# Mutating a minibinder against a TetR-family regulator

The target is a TetR-family transcriptional regulator from Jonesia.

Target sequence: MDDNPTTAPTNTSHKRGSGRDRVLDAYINVLLTDGVAAATLDEVARRADISKGGLLHHFKSKDDLTQGLLDRFLTENAAEVAATLNSPDGPILGYLNGSTETGDTFPSLYMAVLRLAGTNNPLVDDALRTSQNAWLTGLQAHIDDPVTARLVHLVGDGLYLHTLLGGTRNPLDEAVIEFAHHIIRDRA

The site is mostly helical. It includes the hydrophobic target residues Leu32, Pro107, Tyr110, Met111, Leu114, Tyr160 and Leu164, along with the charged Glu80, Asp104 and Arg115.

The starting binder has 65 residues: MWRVIYRLLKQGKGDWVVNWLKDRFGDTPAARQLRRTLRDGDLTPRQKFAAVLRYVADALARMAQ

Predicted structure:
């Protein structure tokens, strides 16, 4: 092929076009659509439109493939934590009020990991536990008292679920948020 | 987890939510009805989320018998 080296425009869609990333994307898709039993190396390679030898160049086994998925999950989870806790509204309100955007791929990645969790794989269970601990650890980096950080973590999960169920905020939710702020400012 | 489920419903990915729920509660008439509900273009994501929660509550109640 003639080397007409274009400074290939930075095509972010093609940054994910690395063979390794294509294999991981295919694995996620098979897990989401067809389930864990269907997610063989042959099926993932077929879904990624590469040979099995091409897949084995990136991942030597099914366990390596799963570890690659979990590494991506933990990396993207950390990015979610950082973005939420560095909200312009501050980390407490960012966590308590935060809903991120539509159109991102983190929810699909998370759901793929949840489907793997049904297989009693301790690496998957450890990754999900690490994800939950990353939220608590992130709050602790911004809130000195670890009990207060845990309180904010639990209140945020409860408010989020309650908002979805009711479609509107309970008038007491604002008082709960104000109470959480009071406890934090009132560090003993 | 609930944040993820709701975000998937907003993205129109209700089928993926049902696929995961079937792993836990089986491929039942209730699961198939939930899939039809999550595919209903006239329902809002919040209405779909409420359907998911009702399905889960019913499934857990039956397991507790």
């Amino acid at each position: 092929m003639d080397d007409n080296p274009t400074t290939a425009p930075t095509n972010t869609s093609h940054k994910r076009g690395s063979g390794r990333d294509r294999v991981l994307d295919a694995y996620i898709n098979v897990l989401l659509t067809d389930g864990v039993a269907a997610a063989t190396l042959d099926e993932v390679a077929r879904r990624a439109d590469i040979s099995k030898g091409g897949l084995l160049h990136h991942f030597k086994s099914k366990d390596d493939l799963t570890q690659g998925l979990l590494d991506r999950f933990l990396t993207e989870n950390a990015a979610e934590v950082a973005a939420t806790l560095n909200s312009p509204d501050g980390p407490i309100l960012g966590y308590l009020n935060g809903s991120t955007e539509t159109g991102d791929t983190f929810p699909s990645l998370y759901m793929a990991v949840l489907r793997l969790a049904g297989t009693n794989n301790p690496l998957v269970d450890d990754a999900l536990r690490t994800s939950q601990n990353a939220w608590l650890t992130g709050l602790q980096a911004h809130i000195d008292d670890p009990v207060t950080a845990r309180l904010v973590h639990l209140v945020g999960d409860g408010l989020y679920l309650h908002t979805l169920l009711g479609g509107t905020r309970n008038p007491l939710d604002e008082a709960v948020i104000e109470f959480a702020h009071h406890i934090i400012r009132d560090r003993a | 987890m609930w944040r993820v489920i709701y975000r998937l419903l907003k993205q129109g990915k209700g089928d993926w939510v049902v696929n995961w729920l079937k792993d836990r509660f089986g491929d039942t008439p209730a699961a198939r009805q939930l899939r039809r509900t999550l595919r209903d273009g006239d329902l809002t994501p919040r209405q779909k989320f409420a359907a998911v929660l009702r399905y889960v509550a019913d499934a857990l109640a039956r397991m507790a018998q």

All structures and outcomes here come from computer prediction and assessment of the interface, not from measurement. Each mutant is built on and compared with the incumbent, the best design so far, and replaces it only by ranking better. Mutations are always in the binder.

## Arg3→Leu and Arg7→Val

Q: In helix 1, Arg3 hydrogen-bonds to the target's Tyr95 backbone, lies against Tyr95 and Tyr160, and pairs with Asp157. Arg7 forms salt bridges with the target's Glu80 and Asp104 and touches Pro107. What happens when both become hydrophobic?

A: The predicted loss is large, and no reliable pose emerges. Neither replacement can pair with an acid, a likely cause, though their separate effects are unknown.

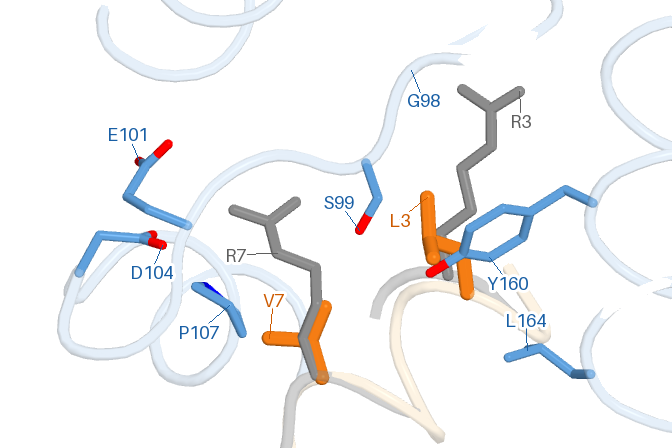
Arg3→Leu and Arg7→Val laid onto the earlier pose near target Asp104, Pro107 and Tyr160, with old side chains gray, new ones orange and target residues blue. Each close-up shows one of several predicted models, with close polar atoms joined by dashes; the description keeps to bonds found in a majority of the models.

## Tyr6→Phe and Arg7→Leu

Q: Tyr6 rests against the target's Leu164, while Arg7 pairs with Glu80 and Asp104. How does the binder fare without that hydroxyl and that charge?

A: It ranks worse, and its placement is uncertain. Losing Arg7's salt bridges is the suspect shared with the previous mutant, but Phe6 may contribute.

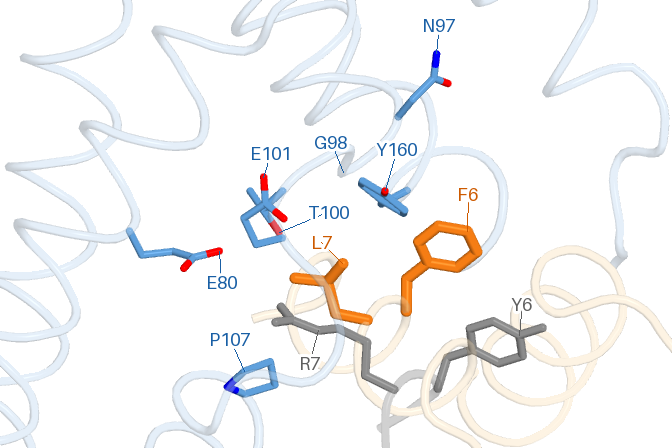
Arg7→Leu and Tyr6→Phe near target Glu80, Pro107 and Tyr160.

## Trp16→Tyr

Q: Trp16, in helix 2, touches the target's Leu32 and Ser108. What does a smaller aromatic ring do?

A: The modelled interaction gets stronger, and this mutant becomes the incumbent. Tyr16 keeps only the Leu32 contact, so the ring may simply fit this partly polar spot more comfortably.

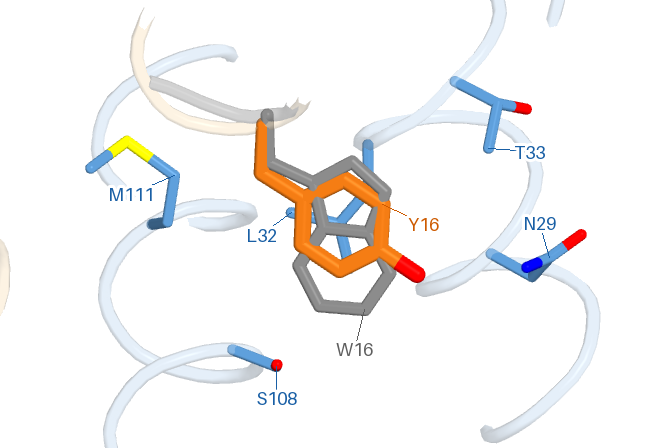
Trp16→Tyr beside target Leu32, Ser108 and Met111.

## Lys22→Met and Asp40→Asn

Q: Neither Lys22 in helix 2 nor Asp40 in a loop consistently touches the target. Does removing their charges matter?

A: The ranking barely moves. Both replacements stay clear of the target, which probably explains this, although Arg3 loses its hydrogen bond to the target's Tyr95.

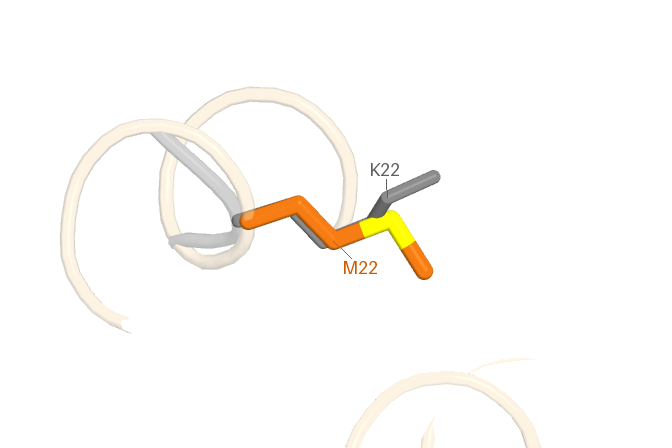
Lys22→Met, with no target residue close enough to draw.

## Trp20→Glu

Q: Trp20, in helix 2, lies across the target's Met111, Leu114 and Arg115. Can an acid take its place?

A: This mutant is expected to be a much weaker binder and has no dependable pose. Glutamate could in principle pair with Arg115, but it probably cannot replace a broad ring covering two hydrophobic side chains.

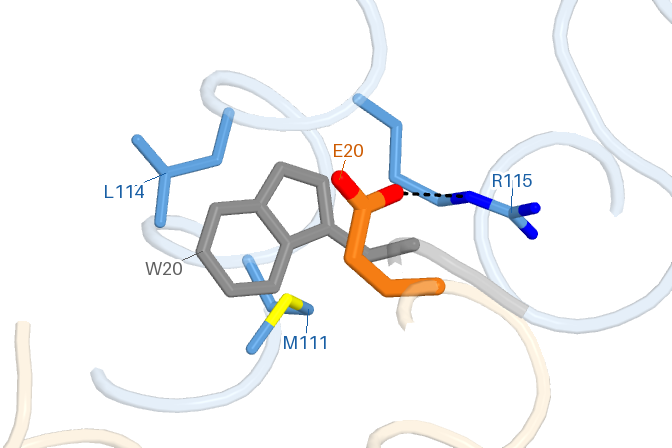
Trp20→Glu facing target Met111, Leu114 and Arg115.

## Leu60→Arg and Ala61→Glu

Q: Leu60 and Ala61, in helix 4, make no lasting target contact. What follows from charging both?

A: A predicted gain follows, and both mutations are carried forward. Neither new residue reaches the target, but the binder's Arg46 now touches the target's Leu164. The effect is presumably indirect, perhaps because charged residues suit an exposed helix surface.

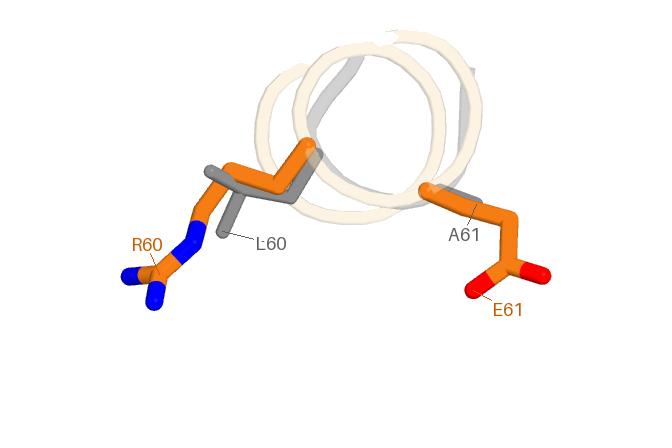
Leu60→Arg and Ala61→Glu, with no target residue within drawing range.

## Gln11→Tyr and Tyr16→Val

Q: Gln11, in helix 1, hydrogen-bonds to the target's Asp104 backbone, and Tyr16 touches Leu32. How does this double mutant compare?

A: It ranks far worse. Tyr11 meets the target's Gly103 and Asp104 without the hydrogen bond, and Val16 touches Leu32 and Met111. Nearby contacts rearrange, with the binder's Lys13 replacing Arg7 as Asp104's partner. Either the lost bond or the lost ring could be responsible.

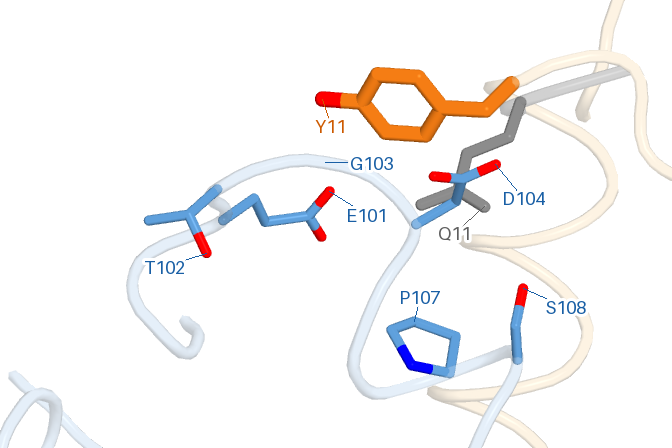
Gln11→Tyr beside target Gly103, Asp104 and Pro107.

## Val4→Ile and Tyr16→Trp

Q: Val4, in helix 1, sits against the target's Pro107 and Tyr110, and Tyr16 against Leu32. What if both grow?

A: The modelled interaction gets weaker. Yet Ile4 adds a contact with the target's Phe106, Trp16 regains Ser108, and Arg3 gains bonds to Gly156 and Asp157. Undoing the favorable Trp16→Tyr may account for the loss, leaving Ile4's own effect unclear.

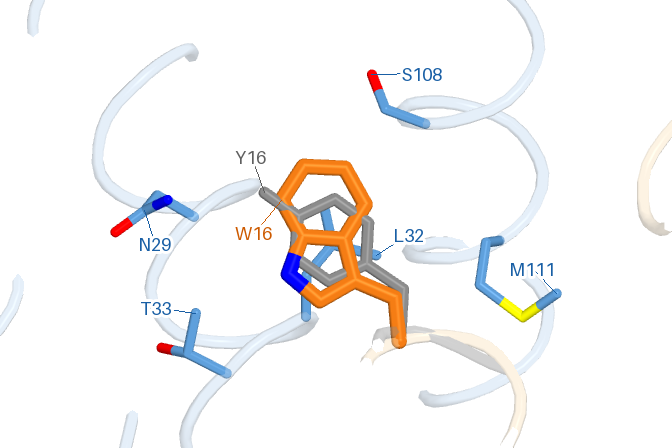
Tyr16→Trp beside target Leu32, Ser108 and Met111.

## Tyr16→Val and Arg46→Lys

Q: Tyr16 touches the target's Leu32, and Arg46, in helix 4, leans on Leu164. What comes of shortening both?

A: The result is a large predicted loss. Val16 again touches Leu32 and Met111, while Lys46 only grazes Leu164. Both valine-16 mutants fare badly, hinting that a short, branched residue with modest helix propensity is a poor substitute for tyrosine.

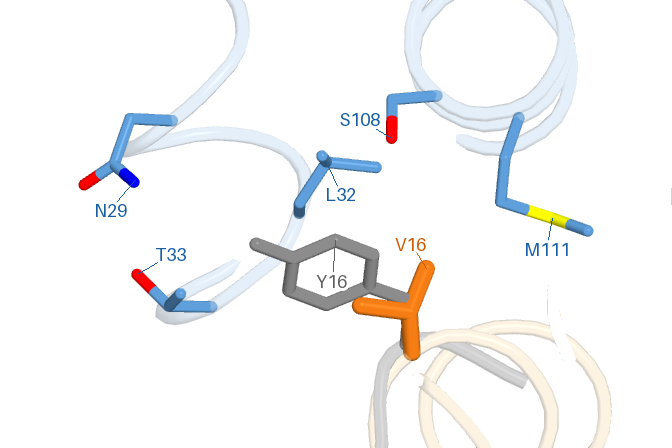
Tyr16→Val near target Leu32, Ser108 and Met111.

## Arg3→Trp and Phe49→Glu

Q: Arg3 engages the target's Tyr95 and Tyr160, while Phe49, in helix 4, touches Leu161 and Leu164. How do an aromatic and an acid perform there?

A: The mutant ranks about level with the incumbent, which stays. The pose shifts: Trp3 settles against the target's Phe106, Pro107 and Trp135, Glu49 makes no regular contact, and the binder's Met1, Tyr6 and Arg46 lose theirs. The new packing may offset these losses, so neither mutation is shown to be harmless alone.

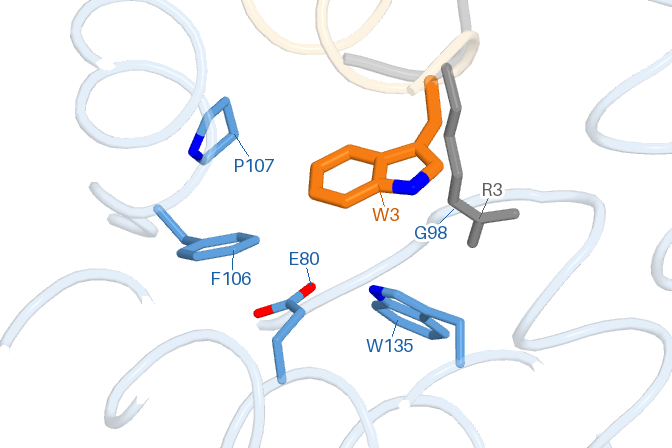
Arg3→Trp near target Phe106, Pro107 and Trp135, with the old binder laid onto the new pose.

## Asp40→Asn

Q: Asp40 sits in a loop, out of regular contact with the target. What does neutralizing it alone do?

A: The prediction is essentially unchanged, and Asn40 also stays clear. Arg3 pairs with the target's Asp157, while Arg7 lets go of Asp104 and Arg46 of Leu164, suggesting that these contacts come and go easily.

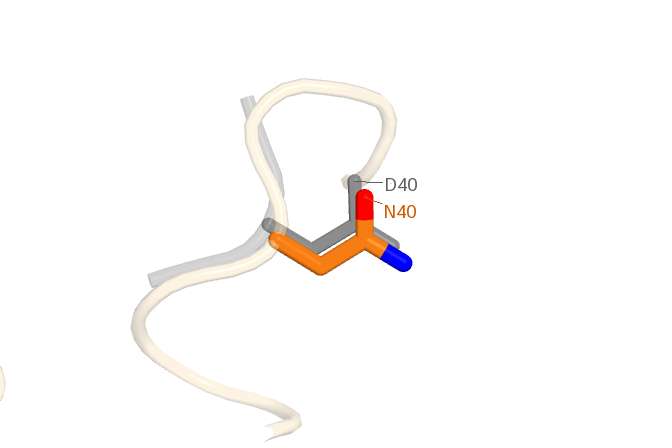
Asp40→Asn, with no target residue near enough to show.

## Met1→Tyr and Tyr16→Arg

Q: Met1, at the binder's tip, touches the target's Leu114, and Tyr16 touches Leu32. What is the effect of replacing both?

A: A much weaker binder is expected. Tyr1 touches the target's Tyr110 as well as Leu114, and Arg16 keeps Leu32 while hydrogen-bonding to Ser108. These added contacts do not explain the loss, though it fits the pattern that every mutant giving up Tyr16 ranks worse.

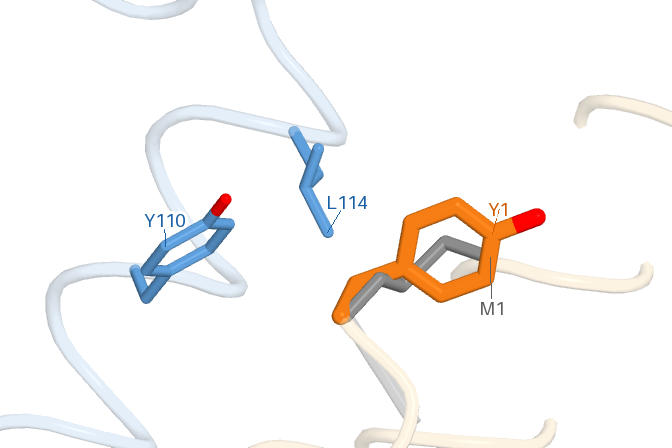
Met1→Tyr beside target Tyr110 and Leu114.

## Arg46→Lys

Q: Arg46 leans on the target's Leu164. What does lysine do here on its own?

A: There is no clear predicted gain or loss. Lys46 brushes the target's Thr163 and Leu164, and Arg7's salt bridge to Asp104 lapses. This points to Val16 as the main cause of the loss when Tyr16→Val and Arg46→Lys came together.

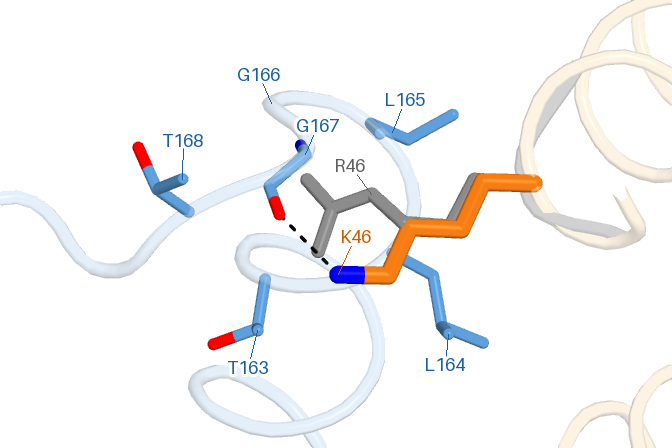
Arg46→Lys near target Thr163, Leu164 and Leu165.

## Asp23→Tyr

Q: Asp23, in helix 2, forms a salt bridge with the target's Arg115. How does an aromatic ring compare?

A: The mutant ranks worse. Tyr23 only skims the target's Arg115, Gly118 and Thr119. The binder's Asn19 also loses its backbone hydrogen bond to Arg115, and Arg46 leaves Leu164. The acid probably holds Arg115 where both residues 19 and 23 can engage it.

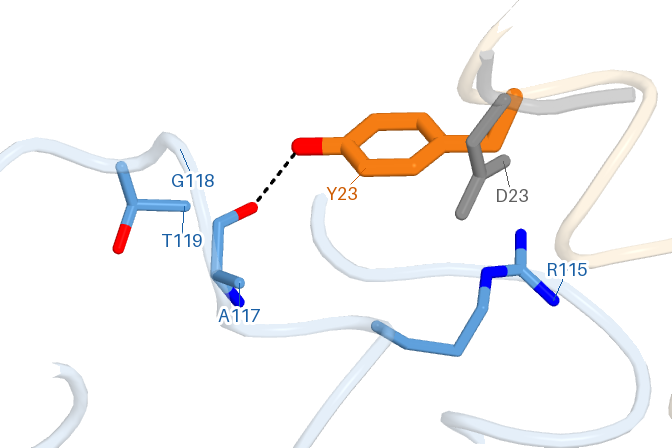
Asp23→Tyr near target Arg115, Gly118 and Thr119.

## Val4→Tyr and Asp23→Tyr

Q: Val4 sits against the target's Pro107 and Tyr110, and Asp23 pairs with Arg115. What happens with tyrosine at both?

A: The modelled interaction gets much weaker. Both polar links to Arg115 disappear again, as does Arg7's bridge to Asp104, while Tyr4 adds a contact with Phe106. The loss exceeds that of Asp23→Tyr alone, suggesting that tyrosine is too bulky at position 4.

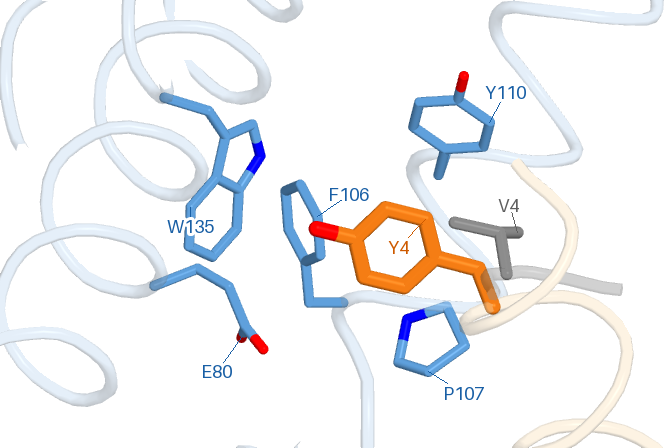
Val4→Tyr among target Phe106, Pro107 and Tyr110.

## Arg24→Ile and Asp58→Glu

Q: Arg24 in helix 2 and Asp58 in helix 4 have no consistent target partners. What does changing them do?

A: It brings a predicted gain, making this the new incumbent. Neither replacement engages the target, and Arg46 loses its Leu164 contact, so the contacts offer no explanation. Glutamate favors helices more than aspartate does, but the credit cannot be divided between the two mutations.

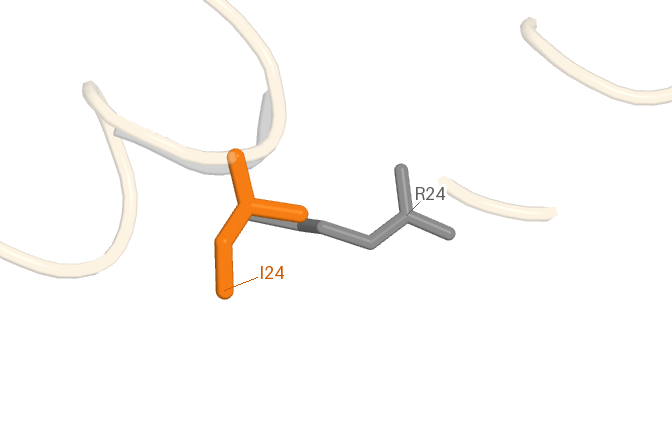
Arg24→Ile, with no target residue close enough to appear.

## Arg3→His

Q: Arg3 hydrogen-bonds to the target's Tyr95 backbone and lies against Tyr95 and Tyr160. Can histidine do the same job?

A: A weaker binder is expected. His3 keeps only the Tyr160 contact. It is probably too short to reach Tyr95, and it lacks the broad ring with which Trp3 found other partners.

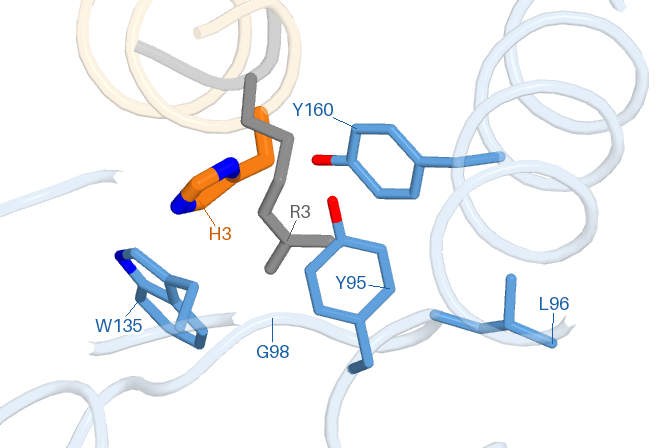
Arg3→His near target Tyr95, Trp135 and Tyr160.

## Val4→Thr

Q: Val4 nestles against the target's Pro107 and Tyr110. What does a polar residue of similar shape do?

A: It ranks worse, although Thr4 touches the same two residues. A hydroxyl replaces a methyl, and tucking it against these rings probably costs favorable interactions with water.

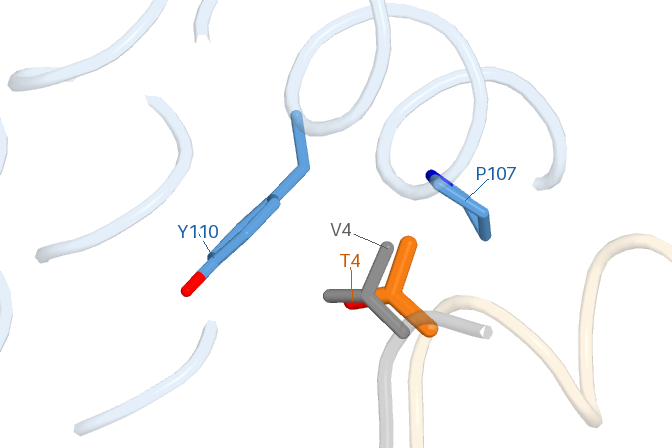
Val4→Thr against target Pro107 and Tyr110.

## The final design

The best design overall is the Arg24→Ile and Asp58→Glu mutant, which also carries Trp16→Tyr, Leu60→Arg and Ala61→Glu. It ranks far better than the start, and its interface is predicted with confidence.

Final sequence: MWRVIYRLLKQGKGDYVVNWLKDIFGDTPAARQLRRTLRDGDLTPRQKFAAVLRYVAEARERMAQ

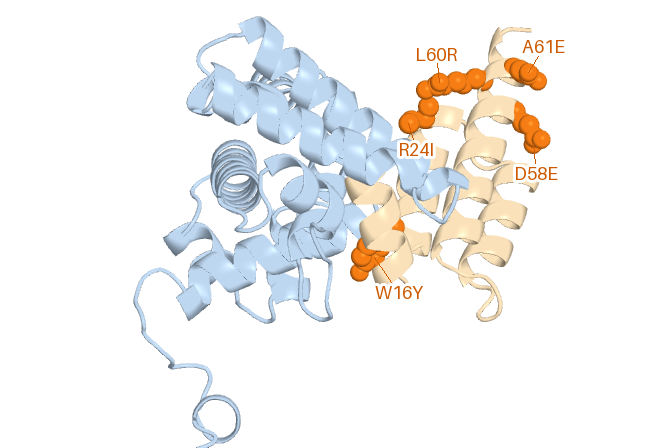
The whole final complex, with the target pale blue, the binder pale orange and side chains that differ from the start as orange spheres.

## What this target wants from a binder

The predictions favor an interface carried mainly by binder helices 1 and 2. In helix 1, they favor a small hydrophobic Val4 against the target's Pro107 and Tyr110, Arg3 reaching Tyr95 and Tyr160, and Arg7 pairing with Glu80. The case for Arg7 rests on double mutants, as does that for Gln11 and its bond to the Asp104 backbone.

In helix 2, they favor Tyr16 against the target's Leu32, the large ring of Trp20 over Met111 and Leu114, and acidic Asp23 opposite Arg115, supported by Asn19. The binder's Met1, Tyr6, Leu8 and Phe49 supply further hydrophobic contacts, though none is tested alone.

The predictions argue against removing both arginines, histidine at position 3, threonine or tyrosine at 4, an acid at 20, and tyrosine at 23. At 16, tryptophan is less favored than tyrosine, and valine and arginine appear only in poorly ranked mutants. Extra contacts do not guarantee a predicted gain, and positions away from the target deserve attention, since only one of the retained mutations touches it.